The target is a calcium binding protein from Streptomycetaceae.

Target sequence: MRALGRAELEALIAEATVDAYGEDEELTGLFTMIEESLAVPFGTTVLGVEVIVRGVDLAQDGRIVALCSRGTARQRIGILELPMPTPAPDGVEWIEAYRHWSR

Starting nanobody, numbered sequentially along the chain: EVQLVESGGGLVQAGGSLRLSCAASGFKDFPSLMGWYRQAPGKQRVVVASISSSGYIIYPDSVKGRFTISRDNAKNTVYLQMNSLKPEDTAVYYCAKIGFIGGSEDDHWGQGTQVTVSS

Predicted structure:
């Protein structure tokens, strides 16, 4: 997927945040689009370690996090800090919309 | 089959407290965003609290400071502590997965629990 332009990202944000009141509801809308659209599971490499992303969640501080595992180990990693594999999973455009919204 | 059973409602004087519970069964994975809705007669169902699996919590201003949502992921249970109740809190309260964009046919609602706050 080619990098999305500002207008495309703003259209995705508008779709995710329809009927939202305030930033908390906008965040929930973006989270919902990521949860519904991001194709999991997928593998990626973080600091030289291969992990499996199995899902997403909203952390207590309001950041969207990836639910990562390696064997029995579990770790939450901010979705905006997670390197995407090549090729990227379907639904990554919603992560980019979230990145744009959060600036 | 997914089932949601709300309990803990009742009649209470203004200023009083109630604690609602929601027992969920039949989910393959208990949803990340769960919450409480309420519906007063003739009104639309609206969200009054939400909580994620990791503890991200949202309250609208109308209940902030008075209501506290919590969850027990091991028991697939969500709670709502309601303090300083007002007559305008009178409604049927439902627990459900939180969604802001139209849900699928798999959206599930229990029968709810009636909360009536008298002045």
């Amino acid at each position: 997927m080619r990098a999305l332009g500002r207008a495309e990202l703003e259209a995705l944000i508008a779709e995710a945040t329809v009927d939202a009141y305030g930033e908390d509801e906008e965040l929930t809308g973006l989270f919902t689009m990521i949860e519904e659209s991001l194709a999991v599971p997928f593998g990626t490499t973080v600091l030289g370690v291969e992990v499996i992303v199995r899902g997403v969640d909203l952390a207590q501080d309001g950041r969207i996090v990836a639910l990562c595992s390696r064997g029995t180990a579990r770790q939450r990693i901010g979705i905006l800090e997670l390197p995407m594999p090549t090729p990227a999973p379907d639904g990554v455009e919603w992560i980019e919309a979230y990145r744009h919204w959060s600036r | 089959e997914v089932q949601l059973v709300e309990s803990g409602g009742g009649l209470v004087q203004a200023g009083g407290s109630l604690r609602l519970s929601c027992a969920a069964s039949g989910f393959k994975d208990f949803p990340s965003l769960m919450g409480w809705y309420r519906q007063a007669p003739g009104k639309q169902r609206v969200v009054v609290a939400s909580i994620s699996s990791s503890g991200y919590i949202i309250y609208p201003d109308s209940v902030k400071g008075r209501f506290t949502i919590s969850r027990d992921n091991a028991k697939n249970t969500v709670y709502l502590q309601m303090n300083s109740l007002k007559p305008e809190d009178t409604a049927v309260y439902y627990c459900a997965k939180i969604g802001f964009i139209g849900g699928s046919e798999d959206d599930h609602w229990g029968q709810g629990t009636q909360v009536t706050v008298s002045s």

Every structure and binding effect described here is a computational prediction, not a measurement.

## Mutant 1: position 32

Following the edit of S to K at position 32, in CDR1, the complex shows greatly impaired predicted binding. Binder S32 rests against target F31 and hydrogen bonds to target D57. With lysine there is no reliable model of the complex, so the loss of that bond is only a possible cause. The starting sequence remains the working design.

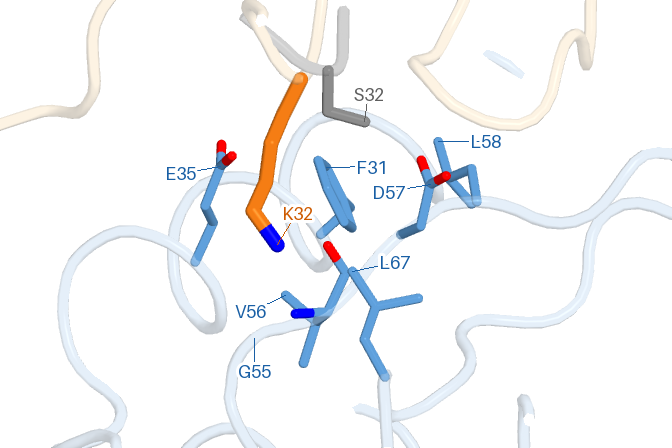
S to K at position 32, overlaid on the earlier pose near target F31, E35 and D57, with the old side chain gray, the new one orange and target residues blue. The close-ups each come from a single predicted structure, whose polar contacts are dashed; the text goes by what most predictions agree on, which may be fewer bonds.

## Mutant 2: positions 32 and 56

Pairing S to Y at position 32 with Y to W at position 56, in CDR2, gives a large loss in predicted affinity. Binder Y56 hydrogen bonds to target D24 and nestles against L27, L58, Q60 and G62. Tryptophan lacks its hydroxyl, and both edits add bulk. The mutant has no dependable pose, neither edit can be blamed alone, and both are dropped.

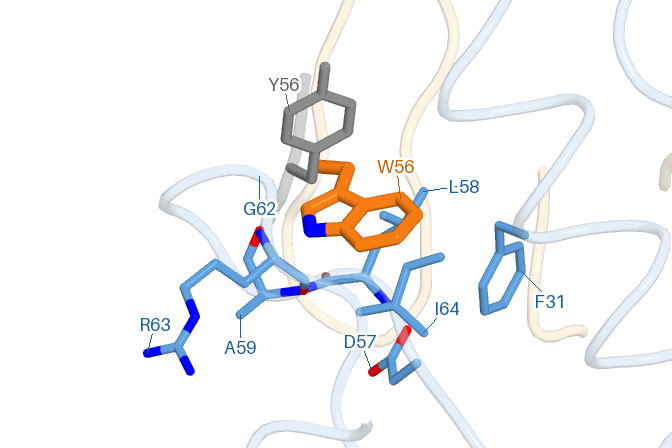
Y to W at position 56, overlaid on the earlier pose near target L58, A59 and G62.

## Mutant 3: position 104

Once S to R at position 104 is made, in CDR3, the nanobody is predicted to bind more tightly. The serine has no lasting contact, and the arginine only grazes target M33. Nearby, binder F100 trades target T28 for M33 and binder I101 picks up target E25, while binder L33 loses target L58.

The gain may come from this rearrangement, or from adding positive charge near an acidic target, although no salt bridge appears. R104 joins the working design.

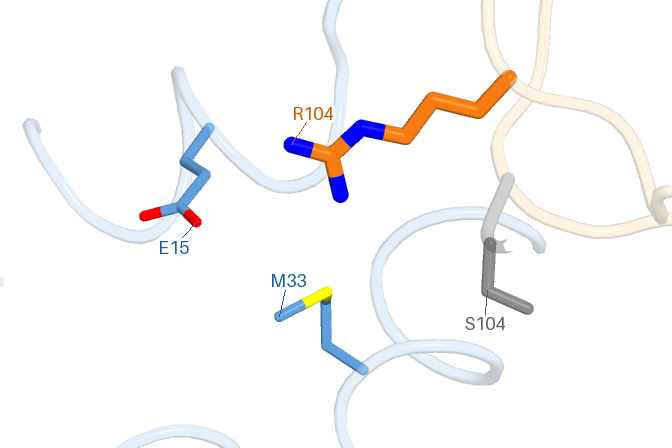
S to R at position 104 near target E15 and M33, with the old binder overlaid on the new pose.

## Mutant 4: positions 52 and 53

There is reason to expect that S to Y at position 52, together with S to K at position 53, makes binding much weaker. In CDR2, S52 touches target L58 and hydrogen bonds to its backbone, while S53 hydrogen bonds to target D57. Serines this close to a strand probably leave little room for long replacements, though the mutant yields no trustworthy structure to confirm it. Both serines stay.

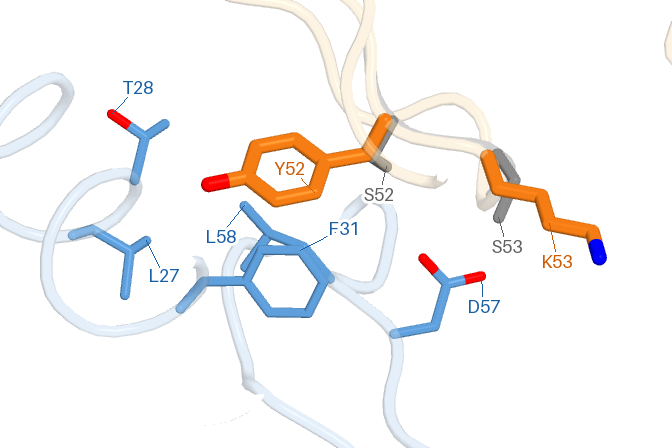
S to Y at position 52 and S to K at position 53, overlaid on the earlier pose near target F31, D57 and L58.

## Mutant 5: positions 58 and 101

For I to Y at position 58 plus I to N at position 101, the direction of predicted binding is steeply downward. In the working design, I58 of CDR2 lies against target D24, and I101 of CDR3 meets target A20, E25 and T28. Both edits bring polar groups to positions that had none, but the mutant cannot be placed with confidence and their effects cannot be separated here. Neither is kept.

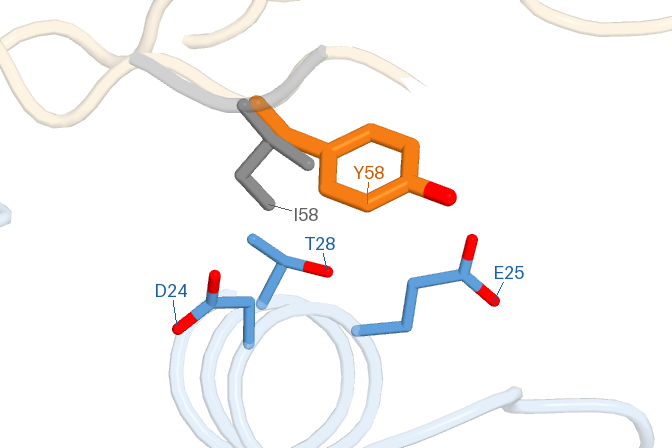
I to Y at position 58, overlaid on the earlier pose near target D24, E25 and T28.

## Mutant 6: position 102

With G to L at position 102, predicted affinity probably stays level with the working design. This CDR3 glycine just brushes target D19, and leucine finds no steady partner for its hydrophobic side chain. Binder F100 shifts from target T32 and M33 to E25 and T28, and binder I101 loses target E25. The loop seems to exchange contacts without profit, and G102 stays.

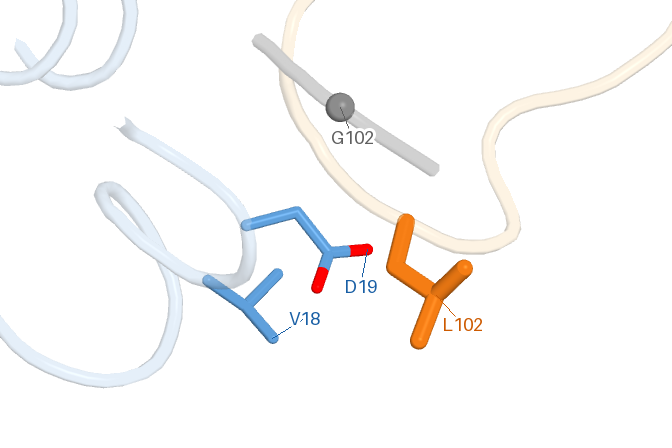
G to L at position 102 near target V18 and D19, with the old binder overlaid on the new pose.

## Mutant 7: position 32

Following S to D at position 32, the complex shows severely impaired computed binding. No convincing pose emerges, but the serine's surroundings suggest a reason. Binder S32 hydrogen bonds to target D57, and aspartate would replace that donor with a negative charge facing another negative charge. The edit is set aside.

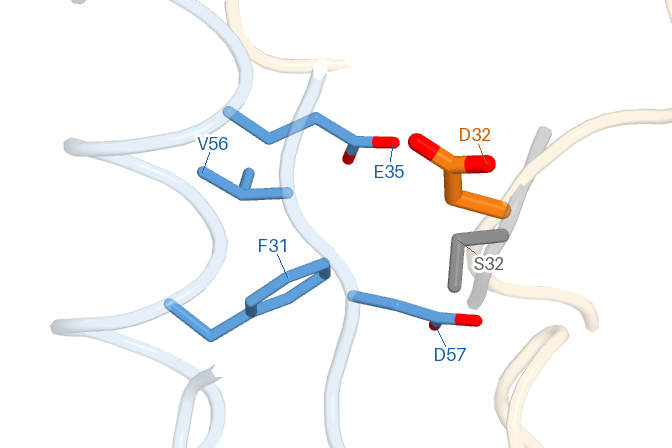
S to D at position 32, overlaid on the earlier pose near target F31, E35 and D57.

## Mutant 8: position 56

Changing Y to Q at position 56 brings a large loss of predicted affinity. Glutamine can hydrogen bond, but it is shorter than tyrosine and may not reach target D24. It also has no flat ring to lay against target L27, L58, Q60 and G62. With no reliable mutant structure this is inference, but the single edit does point to Y56 as important. The tyrosine stays.

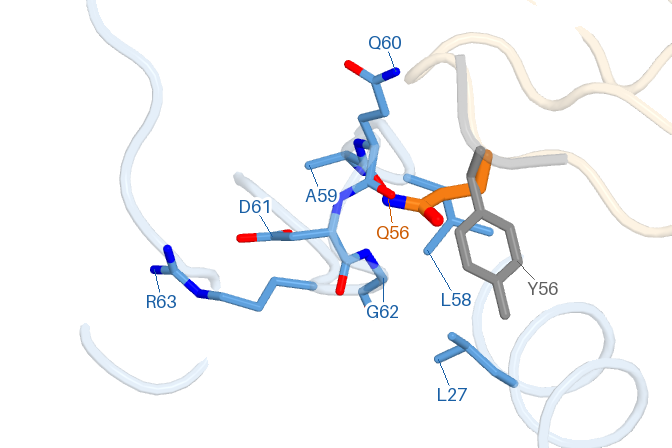
Y to Q at position 56, overlaid on the earlier pose near target L27, L58, Q60 and G62.

## Mutant 9: position 58

Once I to Y at position 58 is made alone, the nanobody is expected to bind far more loosely. Isoleucine sits against target D24, where a larger ring may not fit, though the mutant's placement is too uncertain to show a clash. This edit is enough to produce a drop like that of mutant 5, which therefore says little about asparagine at position 101. The working design keeps I58.

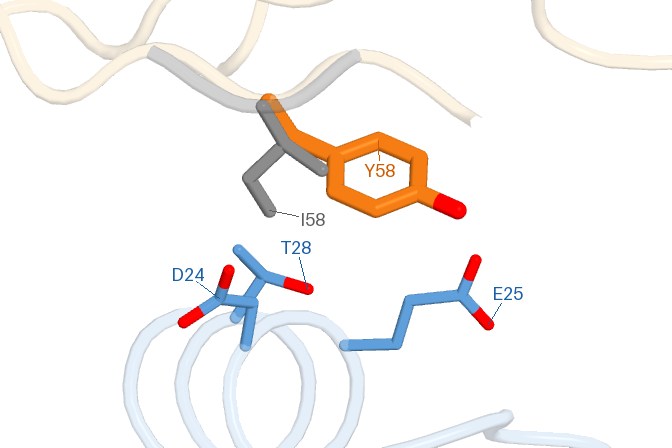
I to Y at position 58, overlaid on the earlier pose beside target D24, E25 and T28.

## Mutant 10: positions 52 and 58

There is reason to expect that S to K at position 52, combined with I to Q at position 58, makes binding far weaker. The first edit removes the hydroxyl suited to bonding with the backbone of target L58, and the second puts a flexible amide where isoleucine meets target D24. No credible pose results, and either edit could be responsible. Added positive charge is evidently no guarantee on this acidic target, and both edits are dropped.

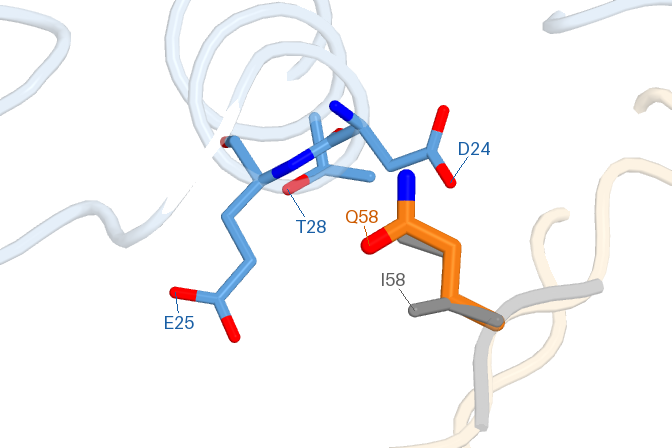
I to Q at position 58, overlaid on the earlier pose near target D24, E25 and T28.

## Mutant 11: position 55

For G to N at position 55, in CDR2, predicted binding moves in neither direction. The binder's glycine skims target L58 and Q60, and asparagine skims only Q60, so this position seems peripheral. Binder F100 also loses target T32 and M33, and binder I101 loses target E25, at no evident cost. The working design keeps its glycine.

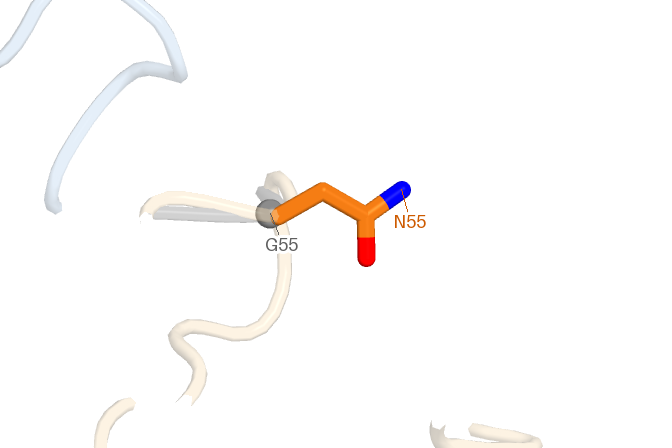
G to N at position 55, with no target residue close enough to be drawn.

## Mutant 12: position 101

With I to Q at position 101, computed affinity probably remains level with the working design. Isoleucine contacts target A20, E25 and T28, whereas glutamine settles against target M33. Since a polar side chain with a different partner does about as well, this CDR3 position does not appear to need a hydrophobic anchor. The edit is not carried forward.

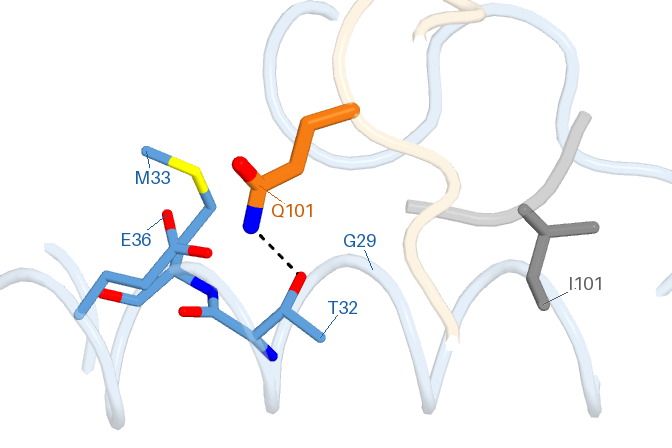
I to Q at position 101 near target G29, T32, M33 and E36, with the old binder overlaid on the new pose.

## Mutant 13: position 103

Following G to R at position 103, the complex shows essentially unchanged predicted binding. Neither residue at this CDR3 position holds a contact with the target. Binder F100 gains target A16 and loses T32, and binder I101 lets go of target E25. Arginine helps the prediction next door at position 104, and the contacts do not explain the difference. G103 stays.

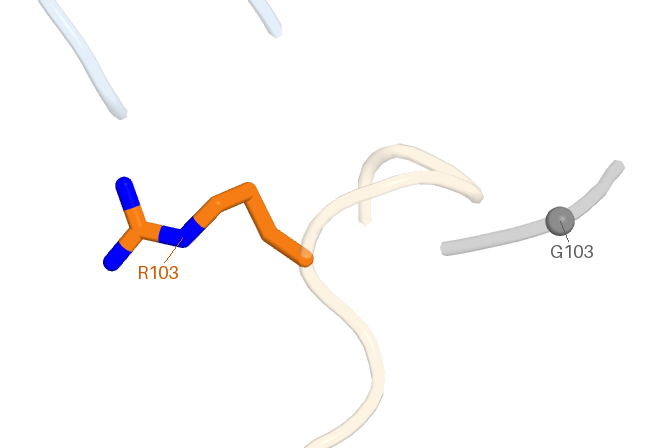
G to R at position 103, with the old binder overlaid on the new pose and no target residue near enough to be drawn.

## Mutant 14: positions 32 and 99

Combining S to K at position 32 with G to R at position 99 gives a gain in predicted affinity. Binder K32 still leans on target F31 but lacks the serine's hydrogen bond to target D57. In CDR3, the backbone hydrogen bond from G99 to target T32 gives way to a salt bridge from R99 to target E36. Binder F100 moves from target T32 and M33 to E25 and T28, and binder I101 swaps target E25 for T32.

The same lysine fares very badly in mutant 1, where neither R99 nor R104 is present, so its effect seems to depend on context. The salt bridge is a plausible source of the gain, but no mutant tests the new arginine alone. Both edits enter the working design.

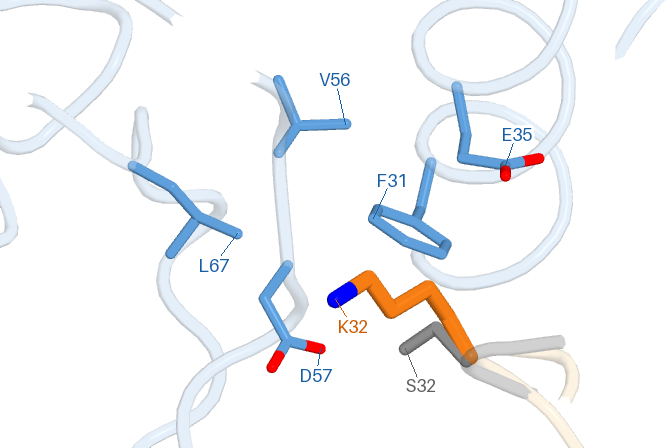
S to K at position 32, near target F31, E35 and D57.

## Mutant 15: position 32

Once K to E at position 32 is introduced, the nanobody is predicted to bind much more loosely. Glutamate preserves the contact with target F31 but brings its negative charge close to target D57. Repulsion is the likely cause, and it would also account for the aspartate in mutant 7. The working design retains K32.

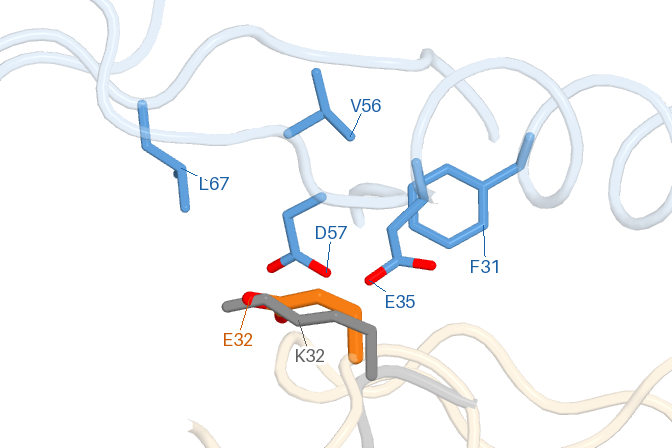
K to E at position 32, near target F31, E35 and D57.

## Mutant 16: position 101

There is reason to expect that I to S at position 101 makes binding stronger. At this stage the isoleucine lies on target T32 and M33, while serine fits against target A16, G29 and M33. Its binder neighbor F100 gains a contact with target A20 and a backbone-to-backbone hydrogen bond with target D19.

A smaller side chain may let the loop sit closer to the target's helices. That would fit the neutral result for glutamine, which is polar but larger, although it is tested in an earlier working design. S101 is carried forward.

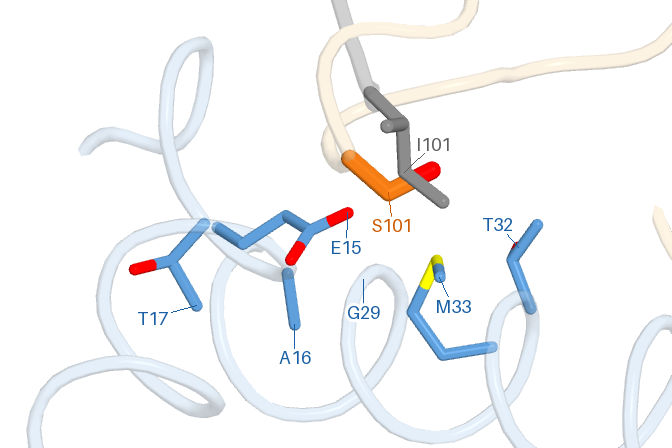
I to S at position 101, near target A16, G29, T32 and M33.

## Mutant 17: positions 33 and 99

For L to H at position 33, in CDR1, together with R to I at position 99, predicted binding heads sharply downward. Binder L33 touches target T28 and F31, and histidine keeps T28 but exchanges F31 for L58. Isoleucine at position 99 cannot form the salt bridge to target E36 and hardly reaches target T32.

Binder I58 also loses target E25, and binder F100 loses both its backbone bond to target D19 and its contact with A20. Lost charge pairing and poorer hydrophobic packing could each contribute. Neither edit is kept.

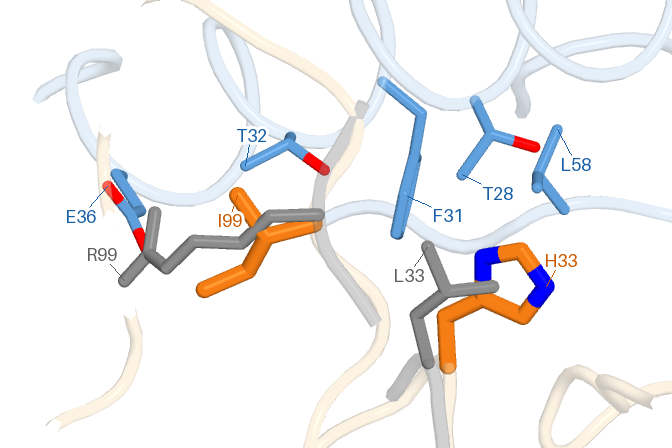
L to H at position 33 and R to I at position 99, near target T28, F31, T32, E36 and L58.

## Mutant 18: position 100

With F to H at position 100, predicted affinity probably sinks below that of the working design. Phenylalanine spreads across target D19, A20, E25 and T28, with its backbone bonded to D19. Histidine instead hydrogen bonds to the backbone of target E15 and rests on M33, while binder S101 loses target A16, G29 and M33. The smaller, more polar ring appears to draw the loop into a less favorable position. F100 stays.

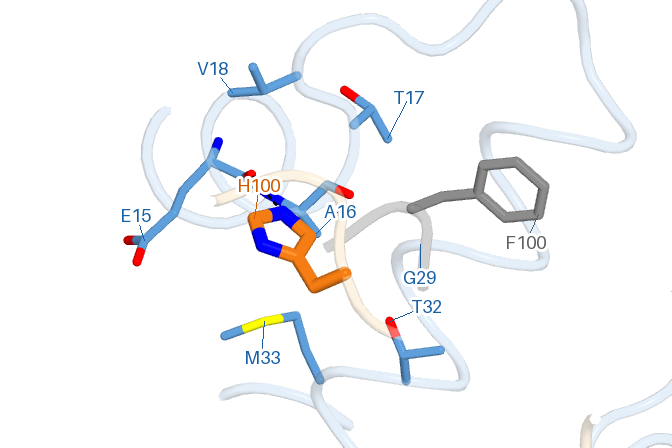
F to H at position 100 near target E15, A16 and M33, with the old binder overlaid on the new pose.

## Mutant 19: position 54

Following S to F at position 54, in CDR2, the complex shows heavily impaired modelled binding. Serine hydrogen bonds to target D57 and R76 and touches A59. Phenylalanine lies against target D57, L67 and R76 but makes neither bond.

New contacts do appear, from binder K32 to target D57 and from binder Y56 and I58 to target T28. They apparently cannot repay the cost of covering charged groups with a ring that offers them no hydrogen bond. The edit is dropped.

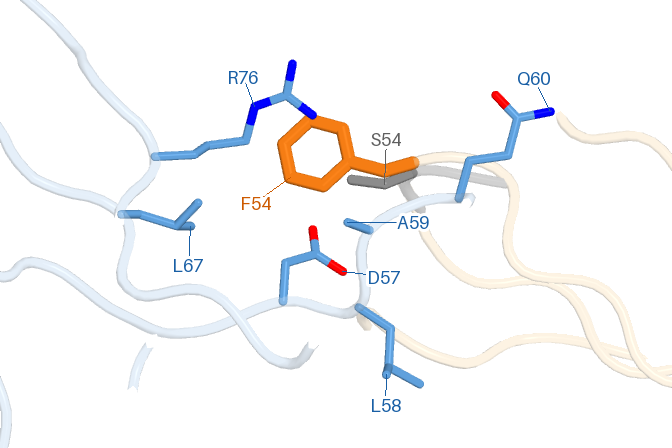
S to F at position 54, near target D57, A59, L67 and R76.

## What this target wants

The best design of the series is mutant 16: EVQLVESGGGLVQAGGSLRLSCAASGFKDFPKLMGWYRQAPGKQRVVVASISSSGYIIYPDSVKGRFTISRDNAKNTVYLQMNSLKPEDTAVYYCAKIRFSGGREDDHWGQGTQVTVSS

It carries S to K at position 32, G to R at position 99, I to S at position 101 and S to R at position 104. Its predicted binding is far better than that of the starting nanobody, and its interface is modelled with confidence.

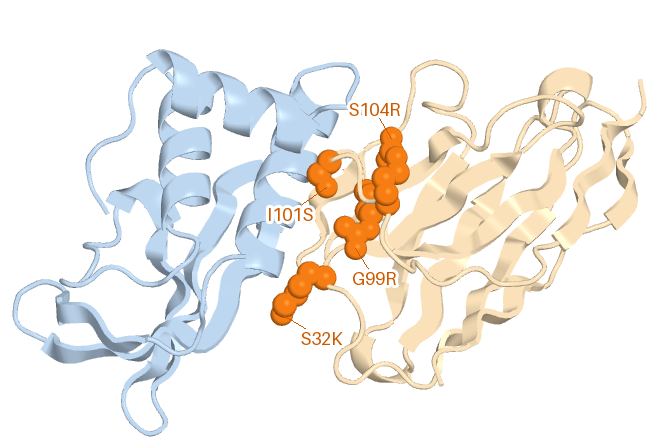
The whole final complex, with the target pale blue, the binder pale orange and the side chains that differ from the start shown as orange spheres.

In CDR2, the predictions favor small hydrogen-bonding side chains facing the target's strand. Binder S52 bonds to the backbone of target L58, S53 to target D57, and S54 to target D57 and R76. Beside them, tyrosine is preferred at position 56, supplying both a ring for packing and a bond to target D24. Isoleucine suits position 58, against target D24 and E25.

In CDR1, binder K32 and L33 cover target F31. Position 32 can hold serine or lysine, but lysine is supported only in designs that also carry R99 and R104.

In CDR3, the predictions favor positive charge within reach of target E36, which forms salt bridges with binder K97 and R99. They also favor phenylalanine at position 100, a small serine at 101 against the target's helices, and arginine at 104 despite its faint contact. The edits tried at binder positions 55, 102 and 103 make little difference.

The predictions argue against an acidic residue at binder position 32, a bulky ring at 54 or 58, and a smaller polar substitute for Y56 or F100. Large side chains at 52 and 53 also look risky, though they are tested only in paired edits. Above all, the predictions favor keeping the close, hydrogen-bonded fit of CDR2 and making adjustments in the more tolerant CDR3.